How does an antibody cover prolines and leucines without burying the charged groups beside them unpaired? That is the chemical problem at this site on a heterokaryon incompatibility protein from Colletotrichum. The structures and effects on binding described here are computed, so they are plausible estimates rather than measurements.

Target: MEASYEYTSLPHSRATRLIRLYSDANKDAPLGCELREVSVDEPLPPYVALSYTWNGEEPSVKLKISASAGDDPAVTRILLITPNYAAALNVLRNSELVRQHELWVDAICINQACKDEKGAQVVMMATIYKEAEDVLIWLGSEWAPKT

Starting antibody Fv: VH: EVQLQQSGPELVKPGASVKMSCKASGYTFTYYYMHWVKQKPGQGLEWIGYIDPKTGDTKYNEKFKGKATLTSDKSSSTAYMELSSLTSEDSAVYYCARGLPFRYWGQGTLVTVSA VL: DIVMTQSPATLSVTPGDRVSLSCRASQSVDFELHWYRQKSHESPRLLIKYTNLLSSGIPSRFSGSGSGSDFTLSINSVEPEDVGVYYCQNTFGGSYTFGSGTKLEIK

Predicted complex (target, then binder):
């Protein structure tokens, strides 16, 4: 049973979300992740911020979001992402980088349907990138470290 | 300030076992894997394995399976490595390092295996 | 296993020289390549992470470049404190293999 993933409200303006991307040896397996709230005012797990310069695509690829405590485990929650983001995540999901780091991706970590949250998170982006262990840029077919 | 404080040098006999420690401070212990690295005198660096302190999950370099055992204790923020069936080939400095990447290293524990 | 080959084994230079240290992987490691320097009787120190990202507190005279299987550490003006052994390390695919090292000496 699939249903759209529904974001819960962030508790305050200095909170954001991080993802832990699941690995899978089968490159055709559906993408999946765990999504959790964090505060930049508390100790942060190591995370890498992802960025890309490619655009124009509509969200169409399914990303499974793991159930939180209290969720019905019979329901799979789905967030749609663009094919470009799906390609980027598929390249990363088996790397040691994502095995040992969480990720920040604006398309996933920000509730894009909520104008108020989106506005607050845009203000936070400088801090989010500053606190990231690294920033990686997706070049359409490969990742590159920020220079 | 992040620090990794390793236990002191060990002088041990062939065939024995030794267990060394790496006490972490200045960060959330369960947020980072702990890696272990071997360096024989005058030689290069050799990765031994890691432990995820959050779950206890480990991964080893095949060369060290059966030789090294990695554990950790969340309550004391301490990672441990035990080396078994010691031979002279195990005489080395052993480092713990917080990964990934290995930005913070312990000072090393010298193990000397001598008859 | 991914084999990391470093060259040269030893590099003797004069202060102020620009130097390049080579690291070659036996297969592509994408961008997951890191550089360390180990001074005598010290623990290794991270210099460059993920091919070209300067680690915090490392002087800007150090830089990294390359991709896939061929990587370079550059020092644009060597200083006497740069003496030590330089190791590359891949972390691709669960490999954590170090190169054999390049010893940098002041002539």
């Amino acid at each position: 049973m699939e249903a759209s993933y529904e974001y819960t409200s962030l508790p305050h303006s200095r909170a954001t979300r991080l993802i832990r991307l699941y690995s899978d040896a089968n490159k055709d397996a559906p993408l999946g992740c765990e999504l959790r709230e964090v505060s930049v005012d508390e100790p942060l797990p190591p995370y890498v911020a992802l960025s890309y310069t490619w655009n124009g695509e509509e969200p169409s690829v399914k990303l499974k979001i793991s159930a939180s405590a209290g969720d019905d485990p019979a329901v799979t929650r789905i967030l749609l992402i663009t094919p470009n983001y799906a390609a980027a995540l598929n390249v990363l999901r088996n790397s040691e980088l994502v095995r040992q780091h969480e990720l920040w991706v604006d398309a996933i970590c920000i509730n894009q349907a909520c104008k108020d949250e989106k506005g607050a998170q845009v203000v936070m982006m400088a801090t989010i990138y500053k606190e990231a262990e690294d920033v990686l840029i997706w070049l359409g077919s490969e990742w590159a470290p920020k220079t | 300030e992040v620090q990794l404080q390793q236990s002191g040098p060990e002088l041990v006999k062939p065939g024995a076992s030794v267990k060394m420690s790496c006490k972490a401070s200045g960060y959330t212990f369960t947020y980072y894997y702990m890696h272990w690295v071997k360096q024989k005198p005058g030689q290069g660096l050799e990765w031994i394995g890691y432990i995820d302190p959050k779950t206890g999950d480990t991964k080893y370099n095949e060369k060290f399976k059966g030789k090294a055992t990695l554990t950790s204790d969340k309550s004391s923020s301490t990672a441990y490595m035990e080396l078994s069936s010691l031979t002279s080939e195990d005489s080395a400095v052993y480092y713990c390092a917080r990964g990934l990447p290995f930005r913070y290293w312990g000072q090393g524990t010298l193990v000397t295996v001598s008859a | 296993d991914i084999v990391m080959t470093q060259s040269p084994a030893t590099l003797s230079v004069t202060p102020g020289d620009r130097v390049s240290l080579s690291c070659r992987a036996s297969q592509s490691v994408d961008f997951e390549l890191h550089w360390y320097r180990q001074k005598s009787h010290e623990s290794p120190r991270l210099l460059i992470k993920y091919t070209n990202l300067l680690s915090s507190g490392i002087p800007s005279r150090f830089s990294g470049s390359g991709s896939g299987s061929d990587f370079t550490l550059s020092i644009n003006s060597v200083e006497p404190e740069d003496v030590g052994v330089y190791y590359c390390q891949n972390t691709f695919g669960g490999s954590y293999t170090f190169g054999s090292g390049t010893k940098l000496e002041i002539k």

Numbering is sequential along each chain. Antibody residues are marked heavy or light, and the others belong to the target. Each round is compared with the baseline, the best design so far.

Problem: What does light Glu32→Tyr/Leu53→Tyr/Gly94→His do to the starting design?

Solution: The modelled interface deteriorates sharply. Originally, light Glu32 grazes Ser95, Glu96 and Leu97, light Leu53 rests on Pro145 and Lys146, and the light Gly94 backbone hydrogen-bonds to Glu96. Larger side chains may crowd the site, but the variant cannot be placed reliably.

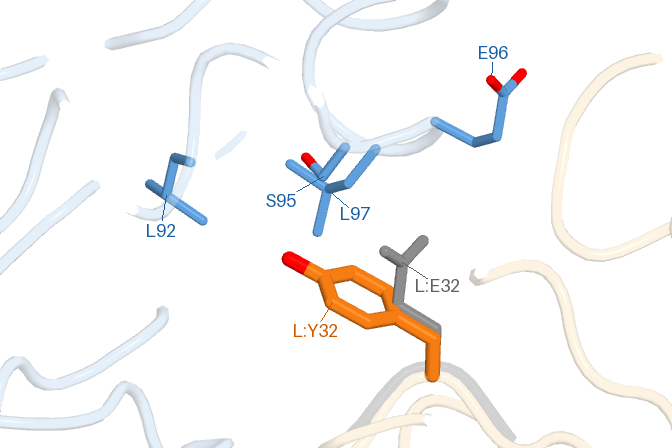
Light Glu32→Tyr overlaid on the earlier pose near Ser95, Glu96 and Leu97, with the old side chain gray, the new orange and target residues blue. These views use one predicted model apiece and draw its polar contacts as dashes; the description keeps to bonds found in a majority of the models.

Problem: How does light Leu53→His/Tyr96→Phe fare?

Solution: It scores above the baseline and replaces it. Light His53 hydrogen-bonds to Asp134 and the Ala144 backbone, which leucine's side chain cannot do. Light Phe96 stays against Glu96 but gives up tyrosine's hydrogen bonds to Glu96 and Gln100. Neither mutation can be credited separately.

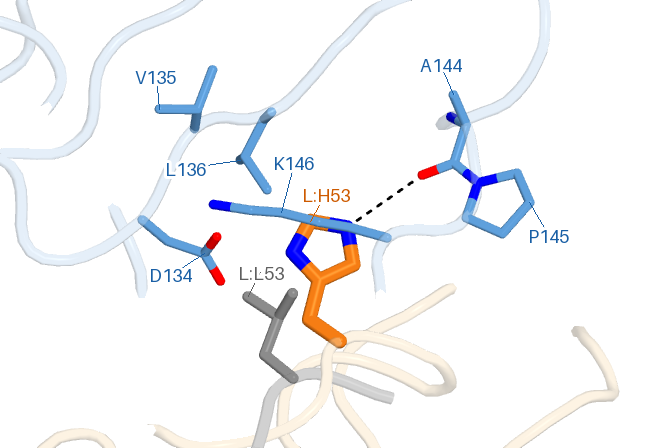
Light Leu53→His beside Asp134, Ala144, Pro145 and Lys146.

Problem: What follows from light Phe96→Asn?

Solution: The predicted effect is strongly negative. The ring lying against Glu96 is gone, and no dependable binding arrangement emerges. A small amide probably cannot fill its space.

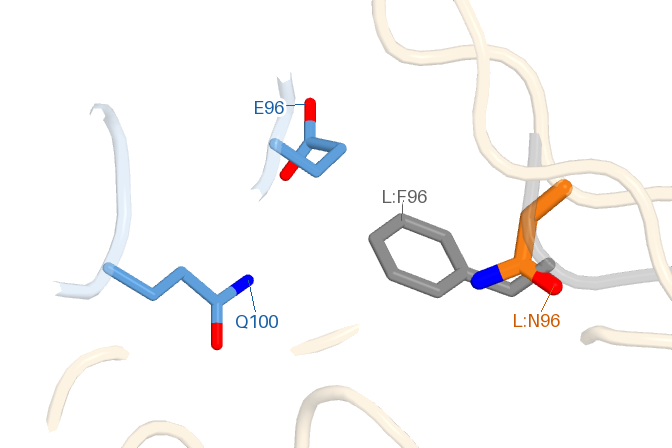
Light Phe96→Asn near Glu96 and Gln100.

Problem: What happens when heavy Tyr33→Phe removes a hydroxyl?

Solution: The modelled interface improves, and the mutation is kept. The ring now contacts Arg99 as well as Gln100, perhaps settling better against the hydrocarbon portions of their side chains.

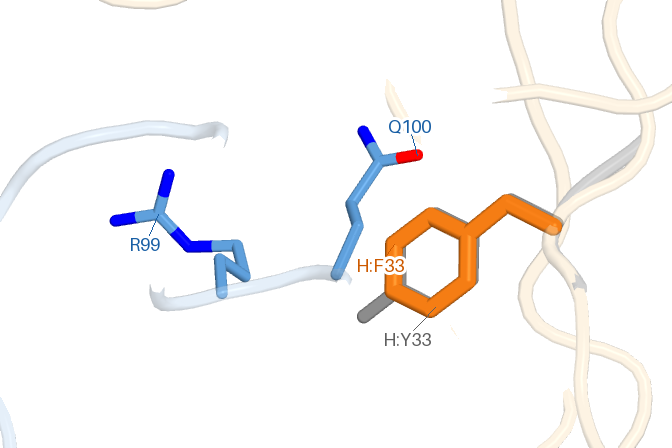
Heavy Tyr33→Phe beside Arg99 and Gln100.

Problem: How does heavy Tyr32→Asp/light Thr51→Leu compare?

Solution: It scores far below the baseline. Heavy Asp32 still meets Pro46, and light Leu51 closes on Pro145, which threonine only brushed. However, light Phe31 loses Pro145 and heavy Pro101 loses Glu133. A carboxylate may suit proline poorly, though either mutation could be responsible.

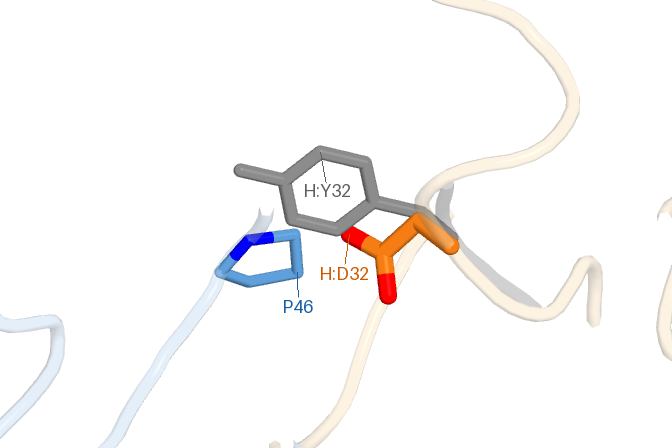
Heavy Tyr32→Asp next to Pro46.

Problem: What does light Thr51→Ile do alone?

Solution: The prediction is essentially unchanged, so the baseline stays. Threonine only skims Pro145 and isoleucine finds no lasting contact, apparently leaving little gained or lost.

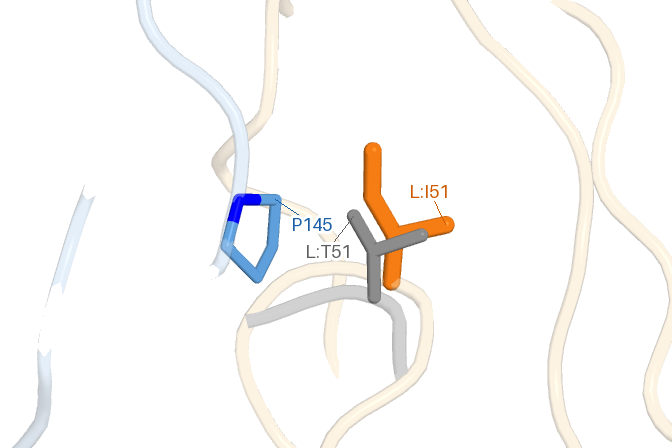
Light Thr51→Ile near Pro145.

Problem: What comes of heavy Tyr31→Phe/heavy Leu100→Asp/light Phe31→Met?

Solution: The modelled interface deteriorates severely. In the baseline, heavy Tyr31 covers Pro43 through Pro46, heavy Leu100 lies against Glu96, Gln100 and His101, and light Phe31 nestles among Leu97, Leu136, Trp143 and Pro145. The variant has no trustworthy placement. Repulsion between the new aspartate and Glu96 is one possible cause.

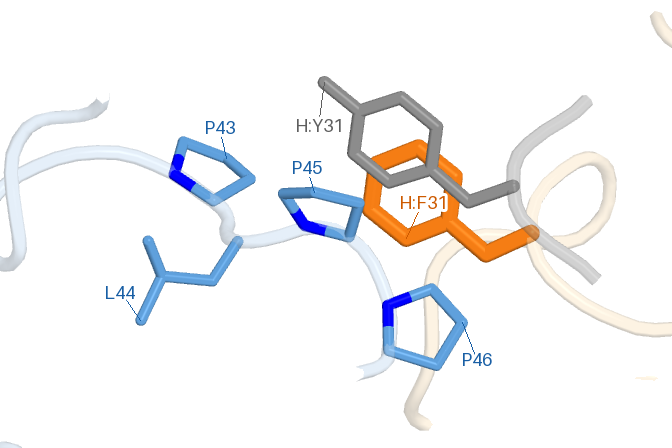
Heavy Tyr31→Phe alongside Pro43, Leu44, Pro45 and Pro46.

Problem: And heavy Tyr31→Lys/light His53→Phe?

Solution: This pair scores far below the baseline. It removes the ring over Pro43 through Pro46, along with the histidine now hydrogen-bonding to Asp134 and the Lys146 backbone. Both losses could matter, but the resulting complex is too uncertain to interpret.

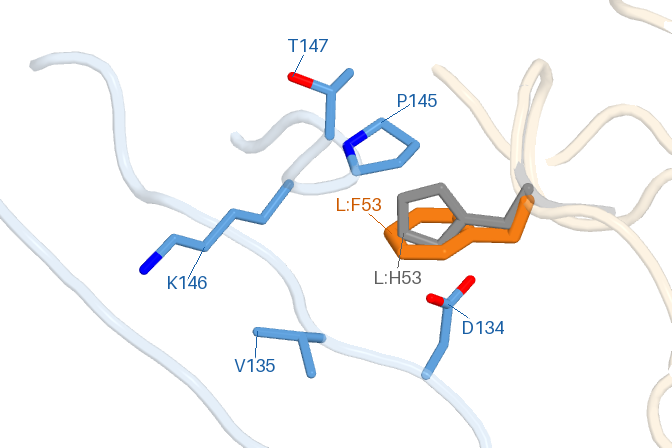
Light His53→Phe overlaid on the earlier pose near Asp134, Pro145 and Lys146.

Problem: Where does heavy Thr28→Ile/light Asp30→Ser/light Thr51→Ile lead?

Solution: The predicted effect is positive, and all three mutations enter the baseline. Heavy Ile28 sits against Pro43 and light Ile51 against Pro145, where the threonines made only glancing contact. Light Ser30 brushes Trp143, whereas aspartate had no steady partner. Since light Ile51 alone was neutral, the gain presumably needs at least one of the other mutations.

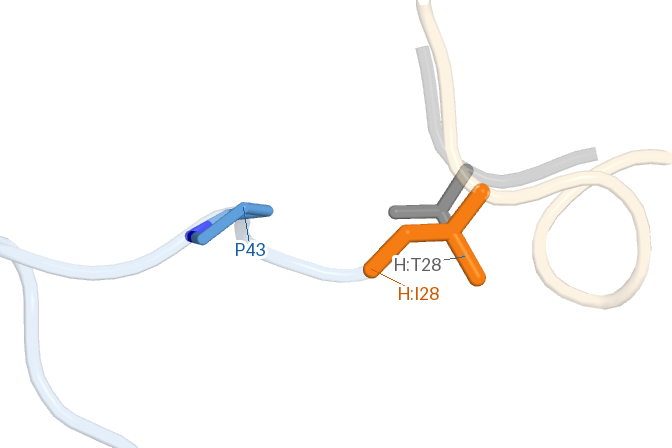
Heavy Thr28→Ile beside Pro43.

Problem: How does the interface respond to heavy Ile28→Pro/Tyr31→Trp/Phe33→Ile?

Solution: It deteriorates greatly in the model. Heavy Trp31 adds Pro46, but heavy Pro28 releases Pro43 and heavy Ile33 loses Arg99. Hydrogen bonds from heavy His35 to Gln100 and heavy Tyr50 to Glu96 also vanish. New light-chain contacts with Asp134 and Glu96 apparently cannot compensate.

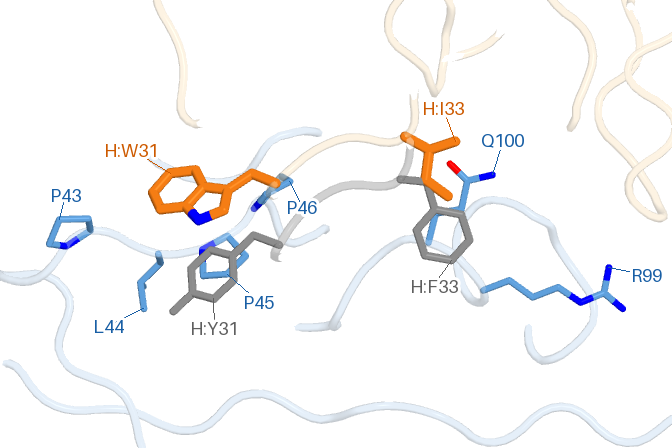
Heavy Tyr31→Trp/Phe33→Ile with Pro43 through Pro46, Arg99 and Gln100.

Problem: What is the effect of heavy Tyr32→Leu?

Solution: It is predicted to be strongly negative. Leucine still touches Pro46, yet heavy Tyr31 loses Pro43, heavy Phe33 loses Arg99, and heavy Tyr50 loses its hydrogen bond to Glu96. The original tyrosine may therefore brace the surrounding loops.

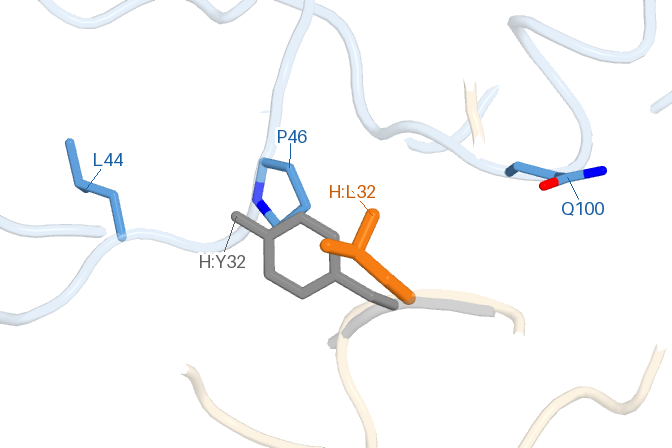
Heavy Tyr32→Leu near Leu44, Pro46 and Gln100.

Problem: What does a round with heavy Gly99→His/light Lys49→Arg yield?

Solution: The variant scores far below the baseline. Where glycine hardly reached Gln100, heavy His99 engages Pro46, Gln100 and His101. Light Arg49 moves a salt bridge from Glu133 to Asp134. Meanwhile, heavy Pro101 leaves Glu133, and light Phe31 and light Ile51 leave Pro145, suggesting that the new contacts displace more useful ones.

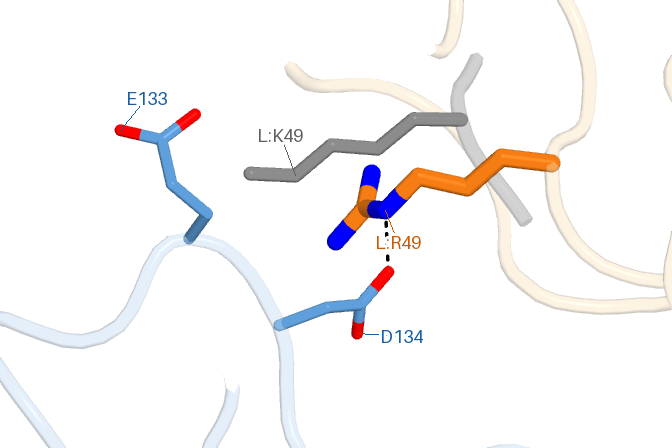
Light Lys49→Arg beside Glu133 and Asp134.

Problem: What about heavy Phe33→Lys/light Tyr50→Trp/light Phe96→Val?

Solution: A large deterioration is predicted. Heavy Lys33 loses Arg99, possibly through charge repulsion. Light Trp50 keeps Leu97 but drops Asp134 and Pro145, and light Val96 no longer reaches Glu96. Some contacts form elsewhere, but heavy His35 and heavy Tyr50 lose their hydrogen bonds to the target.

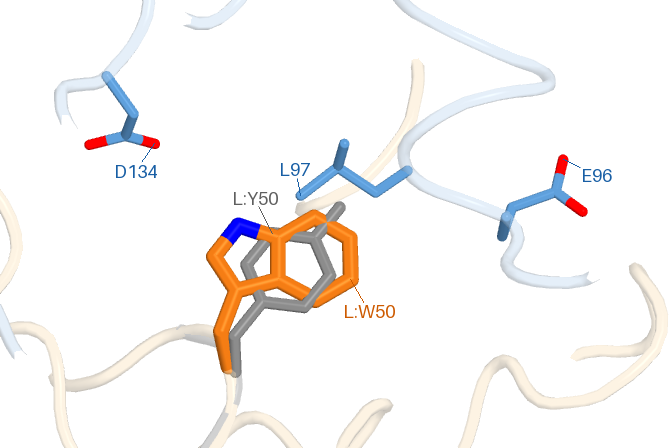
Light Tyr50→Trp near Glu96, Leu97 and Asp134, with the old binder overlaid on the new pose.

Problem: How does heavy Phe33→Tyr/light Asn52→Ser turn out?

Solution: It scores about level with the baseline and is not adopted. Heavy Tyr33 retains Arg99 and Gln100 and adds a hydrogen bond to the Arg99 backbone, while light position 52 remains marginal near Pro145. In this setting, the hydroxyl removed earlier appears tolerable.

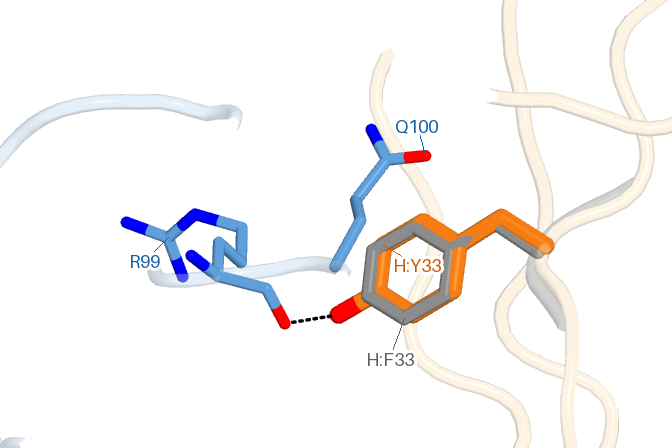
Heavy Phe33→Tyr next to Arg99 and Gln100.

Problem: What results from heavy Phe33→Pro?

Solution: The modelled interface deteriorates steeply. Proline keeps Gln100 but loses Arg99, and the hydrogen bonds from heavy His35 and heavy Tyr50 disappear, although heavy Tyr32 and light Glu32 gain others. The same losses accompanied isoleucine and lysine here, suggesting that an aromatic ring supports this polar network.

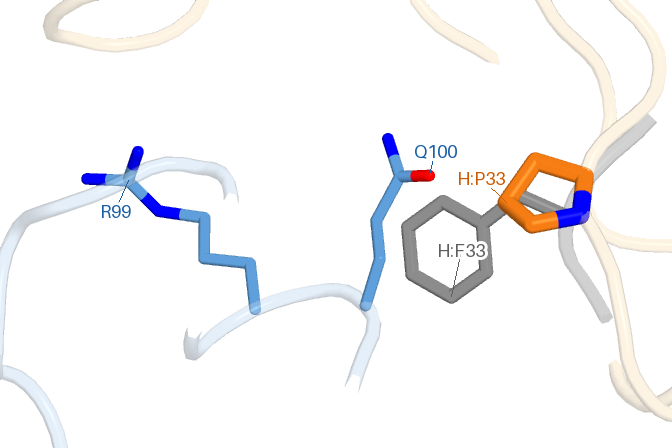
Heavy Phe33→Pro near Arg99 and Gln100.

Problem: What does light His53→Tyr change?

Solution: The predicted effect is negative, and histidine stays. Tyrosine only grazes Asp134, giving up Pro145 and the hydrogen bonds to Asp134 and the Lys146 backbone. Light Tyr50 also loses Pro145. The smaller ring probably places its polar atoms better.

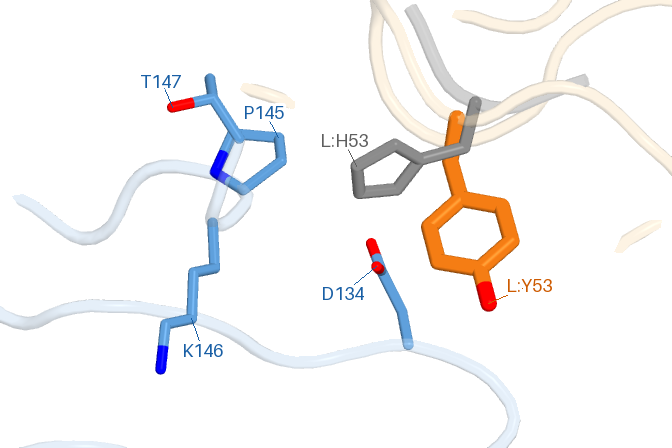
Light His53→Tyr beside Asp134, Pro145 and Lys146.

The best design comes from the ninth round and scores far above the start, with a confidently modelled interface. It carries heavy Thr28→Ile/Tyr33→Phe and light Asp30→Ser/Thr51→Ile/Leu53→His/Tyr96→Phe.

Final sequence: VH: EVQLQQSGPELVKPGASVKMSCKASGYIFTYYFMHWVKQKPGQGLEWIGYIDPKTGDTKYNEKFKGKATLTSDKSSSTAYMELSSLTSEDSAVYYCARGLPFRYWGQGTLVTVSA VL: DIVMTQSPATLSVTPGDRVSLSCRASQSVSFELHWYRQKSHESPRLLIKYINHLSSGIPSRFSGSGSGSDFTLSINSVEPEDVGVYYCQNTFGGSFTFGSGTKLEIK

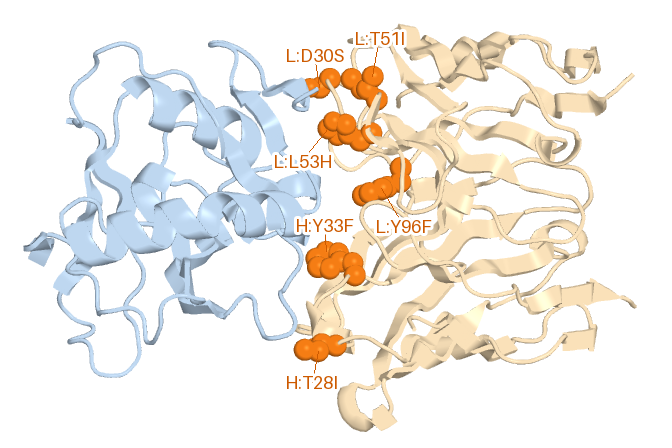
The final complex, with the target pale blue, the binder pale orange and side chains that differ from the start as orange spheres.

For this target, the predictions favor rings over the nonpolar patches: tyrosines at heavy 31 and 32 along Pro43 through Pro46, and light Phe31 and light Tyr50 around Leu97 and Pro145. Isoleucines at heavy 28 and light 51 extend that cover, though neither is shown to help alone. Single mutations most directly support tyrosine at heavy 32, an aromatic ring at heavy 33 against Arg99 and Gln100, phenylalanine at light 96 against Glu96, and histidine at light 53 facing Asp134.

The favored model also sets heavy Leu100 against Gln100 and His101 and gives polar groups partners: heavy Tyr50 and heavy Lys59 for Glu96, heavy His35 for Gln100, and light Lys49 for Glu133. The predictions argue against replacing interface rings with aliphatic, small polar or charged side chains, enlarging light His53, or adding bulk that wins local contacts at the expense of established ones.